# Substitutions in a minibinder against a Thermomonosporaceae ATP-binding protein

The target was an ATP-binding protein from Thermomonosporaceae.

Target sequence: MEELGEQVALHGGRDEGQAARRTVRERAAKVISDATVLDDIELMSAEAIANAVLHGSGVTRVSVSTDGHRVRVEVRDDGPGRADLFGRGRIDHGRGLAVIDALSTEWGLEQTPRQTHLWFEVDVQAGPAAI

Starting binder: GDEEKREALAAINNWIAQTFPLEGKDQEFSDEQIDAIIAEVKRQLPGASADDLARLRRVMLADRRPVAILQAVAEFVN

Structure prediction before any mutation:
Amino acid sequence: MEELGEQVALHGGRDEGQAARRTVRERAAKVISDATVLDDIELMSAEAIANAVLHGSGVTRVSVSTDGHRVRVEVRDDGPGRADLFGRGRIDHGRGLAVIDALSTEWGLEQTPRQTHLWFEVDVQAGPAAI
Amino acid sequence: GDEEKREALAAINNWIAQTFPLEGKDQEFSDEQIDAIIAEVKRQLPGASADDLARLRRVMLADRRPVAILQAVAEFVN
């Protein structure tokens, strides 16, 4: 995987989440031309970033990379503060992870007390070969 | 109350994510992993009845995807 730009750090500013998901989309657009696929990446990035901002701790860190076949978006934080993976009560019902599961080619979540790492991958060319 | 339910759900979800790396799309939890999750639910919610836990287990057996299991736990805890 080769990085598409430098890691983006979110420190809790009110517009940082929206700016970060747009940055992810812009970087993915360097290797993906399908606007529908780019829309999906932006939506999944918004869900992953919201998960880290609302339920993680410390600085949220976003990276975008590619191997020419897939784009990978990774979101890391400093672990589960007092919040859960799906957030508190009403807000999160598991919706964000369900969106990522429905739209991504692959995804994963690894958590330790010191880091939550959520990532997803999207095929550069969505095609039946993955079936 | 509601705060106790939120704390229990957070504890269960954090335990699941720390115990089992989630590898989303093609992952299906095994019987053993589901039984371990049920045991953790029982530990966090000691008042849950055996019948309710058995129903939760059957929901998980019917859809073993990580997303579905996490959703089933959230609905159970409420």

All structures and binding outcomes described here were computed, and none was measured in an experiment.

## Q18->Y/E23->R/V59->R

In the starting binder, the first parent, Q18 hydrogen-bonded to target Q111 and lay against T112. Binder E23 grazed target W107 and G108, while V59 had no stable contact.

Predicted binding was essentially unchanged, so the parent stayed. Y18 spread across target P80 and Q111 through P113, and R23 reached target W119, but the added contact brought no net gain.

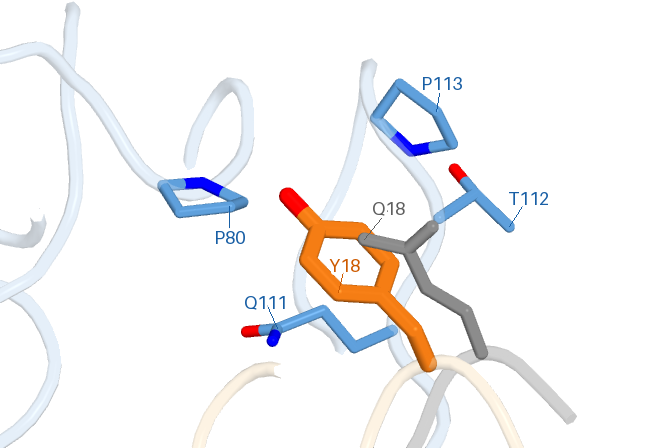
Q18->Y beside target P80, Q111, T112 and P113, with the old side chain gray, the new one orange and target residues blue. The close-ups each come from a single predicted structure, whose polar contacts are dashed; the text follows the consensus of the predictions, so the two can differ.

## N14->Y/V67->E

Binder N14 rested on target P80, and V67, in the fourth helix, sat among target L97, A98, D101 and W107.

The mutant ranked far lower and could not be placed reliably on the target. Glutamate probably suited a largely hydrophobic patch beside an aspartate poorly, though the bulky tyrosine may also have interfered.

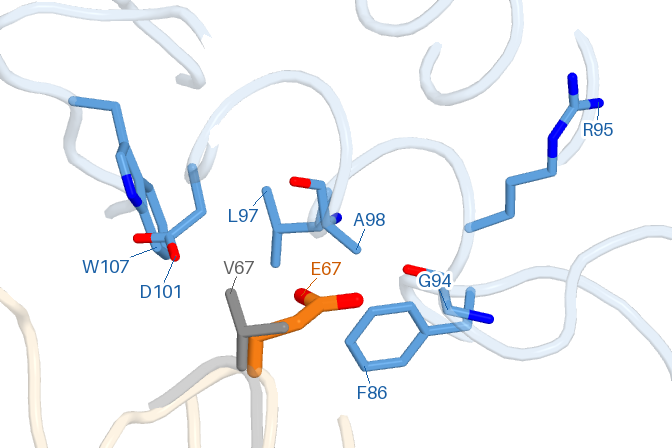
V67->E overlaid on the parent's pose, near target L97, A98, D101 and W107.

## A11->G/A17->V/E23->R

In the binder's first helix, A11 had no regular partner and A17 touched target Q111. Loop residue E23 skimmed target W107 and G108.

This mutant was predicted to bind more tightly and became the parent. V17 added contact with target L109, while R23 formed a salt bridge with target E110 and touched W119. Binder G24 and K25 gained backbone hydrogen bonds to target E106. Fuller packing and complementary charge may both have contributed.

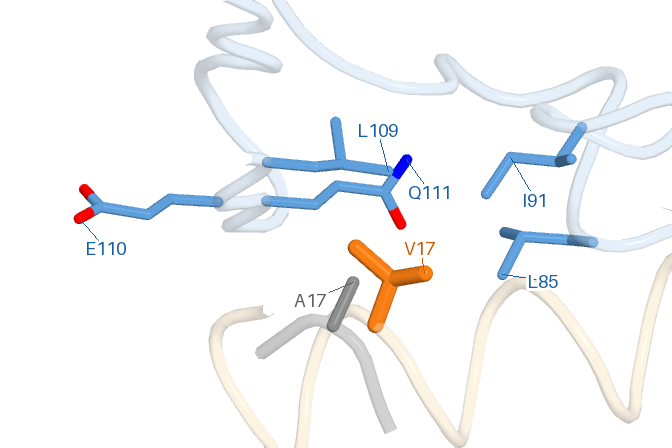
A17->V with target L109, E110 and Q111.

## D2->E/Q18->E

Binder D2 made no lasting contact, whereas Q18 hydrogen-bonded to target Q111.

The mutant ranked about level with the parent and was not kept. E18 still touched target Q111, but binder N14 now supplied the hydrogen bond, perhaps offsetting the loss.

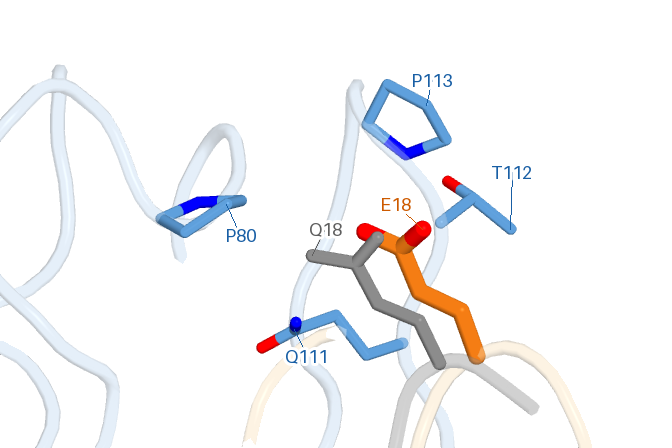
Q18->E with target P80, Q111, T112 and P113.

## V17->R/Q18->E

The parent's V17 lay against target L109 and Q111, and its Q18 hydrogen-bonded to that same glutamine.

Predicted binding was stronger, and this mutant became the new parent. R17 kept the packing and added a salt bridge to target D92. E18 touched target Q111 and P113, and binder N14 bonded to Q111, although the backbone bonds to target E106 disappeared. Since Q18->E had appeared in a neutral mutant, arginine probably drove the gain: its long stem can pack while its tip reaches a carboxylate.

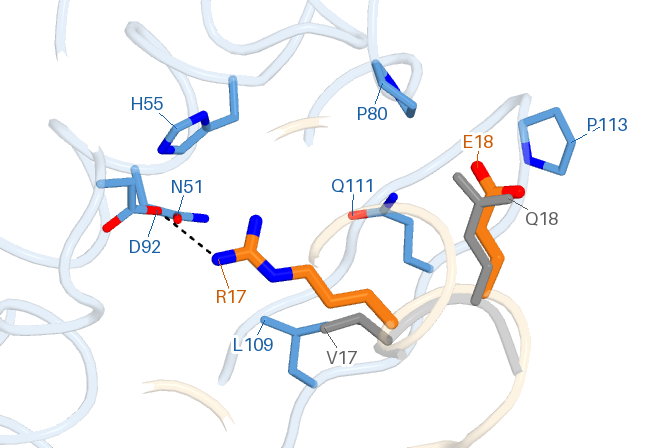
V17->R/Q18->E with target D92, L109, Q111 and P113.

## E18->T/L22->S/N78->H

Binder E18 contacted target Q111 and P113, and N78 brushed target I91 and H93. Binder L22 nestled against target W107 and L109, pairing backbones with the latter.

The result was expected to be a much weaker binder, and its placement was uncertain. Losing leucine's hydrophobic bulk was a plausible cause, though it was not tested alone.

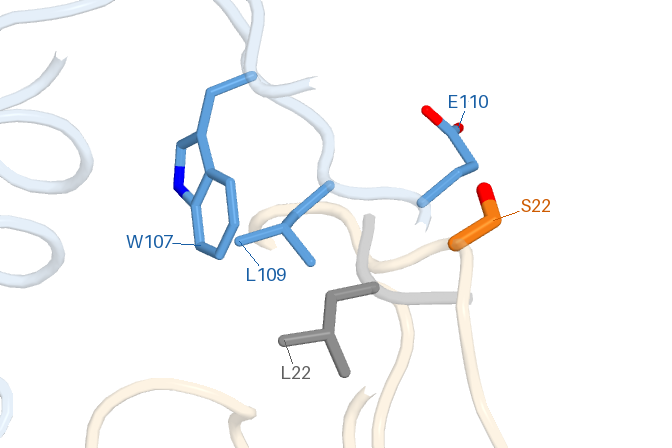
L22->S overlaid on the parent's pose, with target W107, L109 and E110.

## R17->G/A74->I

Binder R17 paired with target D92 and lay along L109 and Q111. A74 sat against target H93.

Together, the substitutions were expected to hurt badly. G17 only grazed target Q111, and I74, despite its size, hardly met target H93 and G94. Glycine removed the salt bridge and may also have loosened the helix.

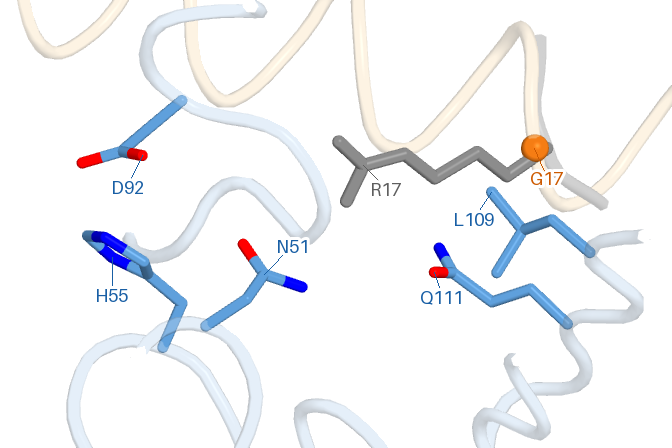
R17->G with target D92, L109 and Q111.

## L9->I/R65->H

Binder L9 lightly touched target I91 and D92, while R65 formed a salt bridge with target D101.

Predicted binding was far weaker. H65 still hydrogen-bonded to target D101, and binder I9 and N13 engaged target D92, but K25 lost contact with target T105. Histidine is usually uncharged, so its hydrogen bond may have been a poor replacement for the ion pair.

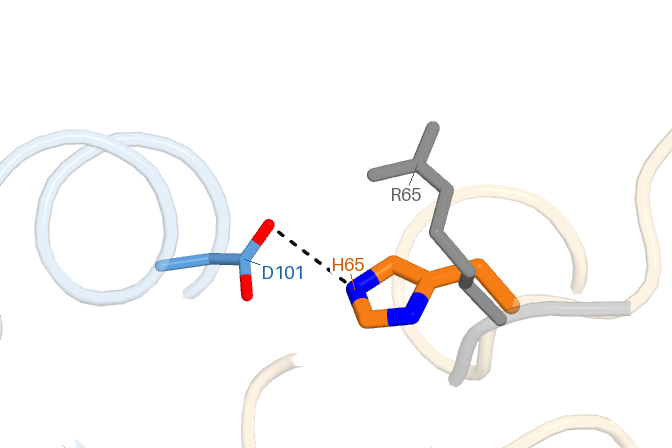
R65->H with target D101.

## R17->N/E18->D

In the parent, R17 reached target D92, L109 and Q111, and E18 rested on target Q111 and P113.

This pair ranked far lower. N17 retained the packing without the salt bridge, and D18 traded its packing for a hydrogen bond to target Q111. Lost reach and lost positive charge probably outweighed that bond.

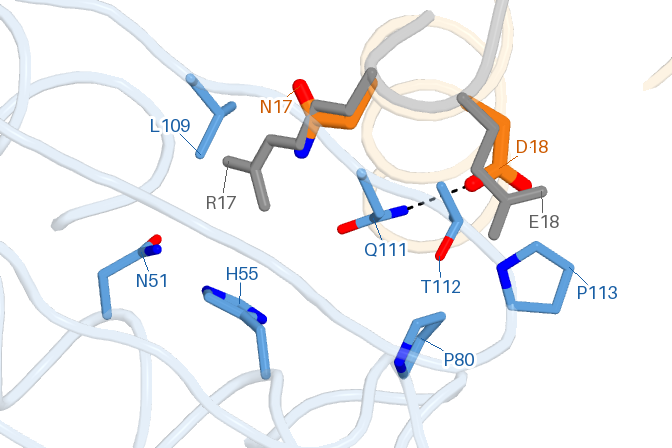
R17->N/E18->D with target L109, Q111 and P113.

## N14->K/G24->A

Binder N14 touched target P80 and hydrogen-bonded to Q111. G24 paired its backbone with that of target W107.

The mutant was predicted to bind far more weakly, with no trustworthy arrangement of the complex. The loop may need glycine's backbone freedom, or lysine may have fitted poorly, but there were no contacts to settle the question.

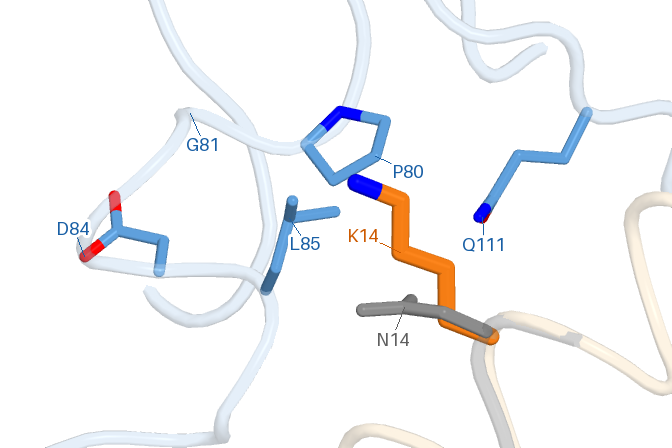
N14->K overlaid on the parent's pose, near target P80, D84 and Q111.

## E18->M/R23->K

The binder's E18 lay against target Q111 and P113, and its R23 paired with target E110.

Predicted binding was weaker. M18 added contact with target T112, and binder N13 bonded to the backbone of target D92, but K23 merely brushed target E106 and W107. Lysine kept the charge yet lost the salt bridge, suggesting that arginine's reach or shape mattered.

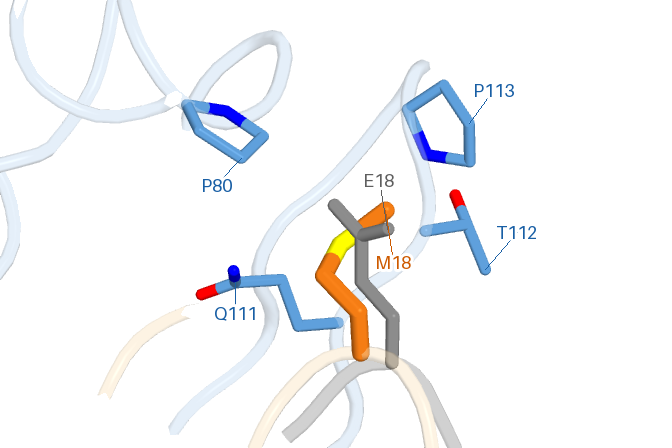
E18->M with target Q111, T112 and P113.

## G11->A/V67->I/L70->I

Binder G11 had no consistent contact, V67 fitted against target L97, D101 and W107, and L70 skimmed target L97.

The combination was expected to hurt. A11 remained unengaged, I67 also reached target A98, I70 grazed target G94 and L97, and binder N13 bonded to target D92's backbone. These contacts did not explain the decline.

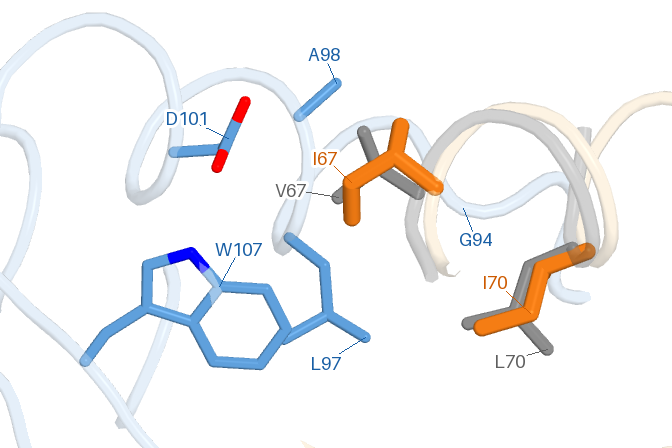
V67->I/L70->I with target G94, L97, A98, D101 and W107.

## R17->M/E18->H/G24->F

Binder R17 held the salt bridge to target D92, E18 touched target Q111 and P113, and G24 bonded to target W107's backbone.

The mutant ranked far below the parent, and its position on the target was unresolved. Methionine could not replace the salt bridge, and phenylalanine may have disrupted the loop's backbone pairing.

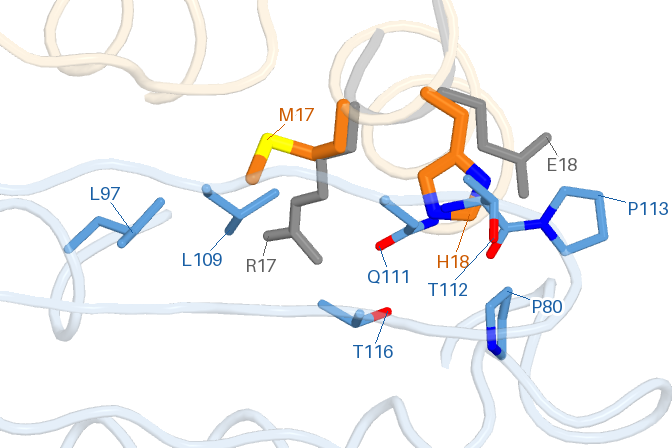
R17->M/E18->H overlaid on the parent's pose, with target L109, Q111 and P113.

## A10->S/R17->V/R23->E

Binder A10 grazed target L85 and G87, while R17 and R23 paired with target D92 and E110, respectively.

This was expected to be a far weaker binder. S10 met target R90 and V17 still lay on target L109 and Q111, but both salt bridges vanished, probably the main cost. E23, which only skimmed target E106 and W107, may also have been repelled by the acidic surface.

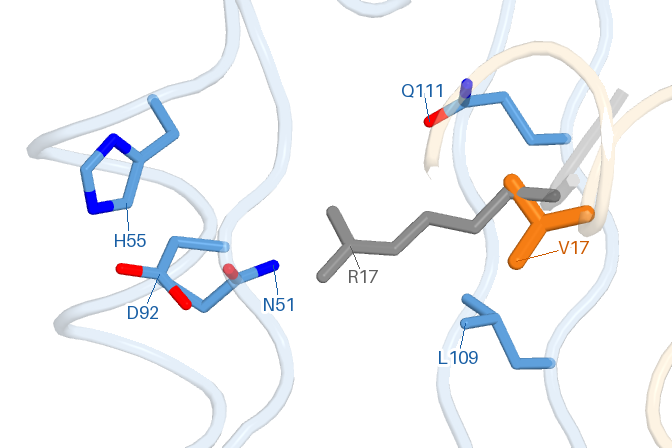
R17->V with target D92, L109 and Q111.

## E7->T/N14->H/R23->H

Binder E7 leaned on target F86, N14 contacted target P80 and Q111, and R23 paired with target E110.

The mutant was predicted to bind more weakly. H14 touched target P80 and L85 and switched its hydrogen bond to D84, while T7 and H23 made only glancing contacts. Losing the bridge to target E110 was again a likely contributor.

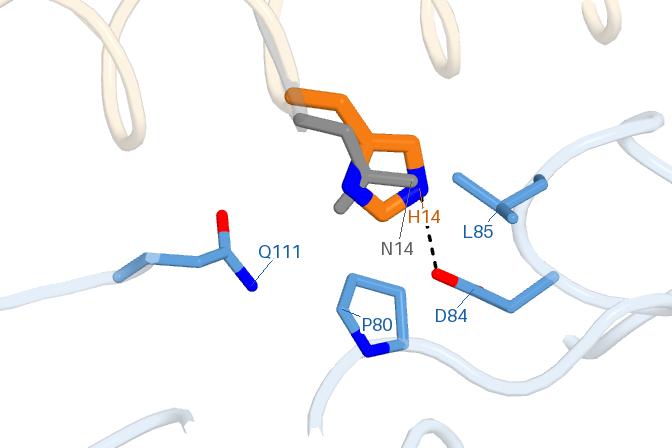
N14->H with target P80, D84, L85 and Q111.

## P21->L/P66->S

Both binder prolines made faint contacts, P21 with target L109 and E110, and P66 with target W107.

Predicted binding was much weaker, and the binder shifted on the target. L21 settled against target E110, while S66 still brushed target W107. Proline restricts the backbone, so one or both may have held neighboring interface residues in place.

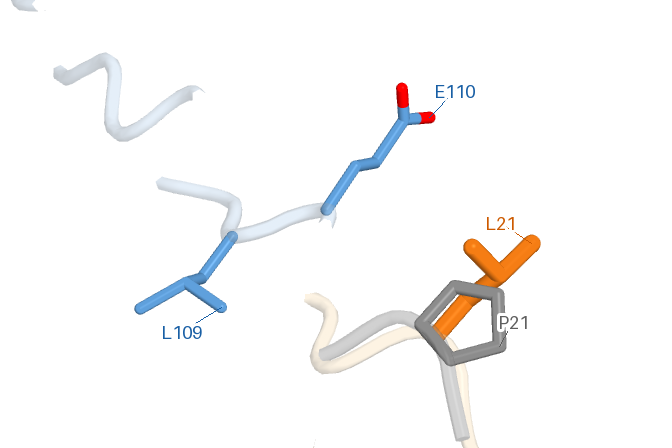
P21->L with target L109 and E110.

## G11->S/A74->G

Binder G11 lacked a stable partner, and A74 rested on target H93.

The ranking hardly moved, and the parent was retained. Neither new residue made a lasting contact, suggesting that touching target H93 was dispensable.

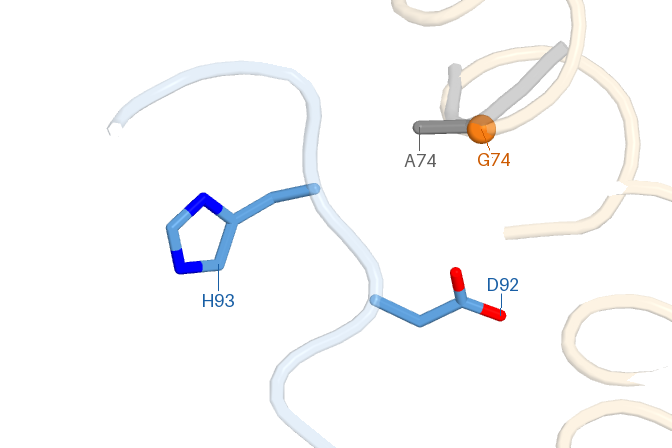
A74->G with target D92 and H93.

## N14->S/R17->I

Binder N14 touched target P80 and bonded to Q111, while R17 spanned target D92, L109 and Q111.

The mutant ranked lower. S14 kept only the hydrogen bond, I17 lay along target L109, E110 and Q111, and binder E18 lost target P113. Hydrophobic contact apparently could not make up for the missing salt bridge and nearby packing.

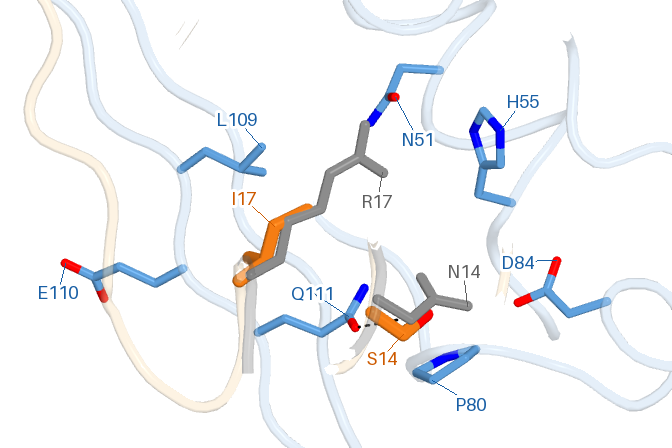
N14->S/R17->I with target P80, L109, E110 and Q111.

## What this target wants from a binder

The best design came from V17->R/Q18->E and carried A11->G/A17->R/Q18->E/E23->R relative to the start. It was predicted to bind far more tightly than the starting binder, with a confidently modelled interface.

Final binder: GDEEKREALAGINNWIRETFPLRGKDQEFSDEQIDAIIAEVKRQLPGASADDLARLRRVMLADRRPVAILQAVAEFVN

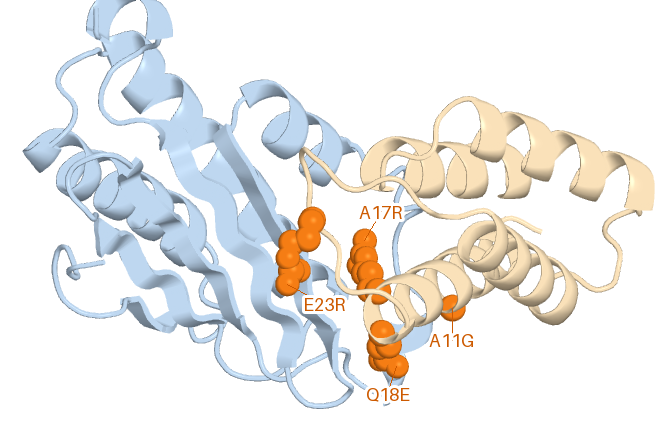
The final complex, with the target pale blue, the binder pale orange and side chains that differ from the start as orange spheres.

The predictions favored arginines at binder positions 17, 23 and 65, facing target D92, E110 and D101. Every mutant that gave up one of these salt bridges ranked lower, even with lysine or histidine as the replacement. Substitutions always came in groups, however, so individual roles remain inferences.

They also favored keeping binder L22 and G24, whose backbones paired with target L109 and W107, and a compact hydrophobic V67 against target L97 and W107. Asparagine at binder position 14 combined packing on target P80 with a hydrogen bond to Q111. Binder positions 2, 11 and 59 appeared tolerant, and position 18 accepted glutamine, glutamate or tyrosine.

The changes to avoid, by these predictions, were charge at binder position 67, a small polar residue at 22, a side chain at 24 and the joint loss of prolines 21 and 66. Extra contact alone was no reliable route to stronger predicted binding.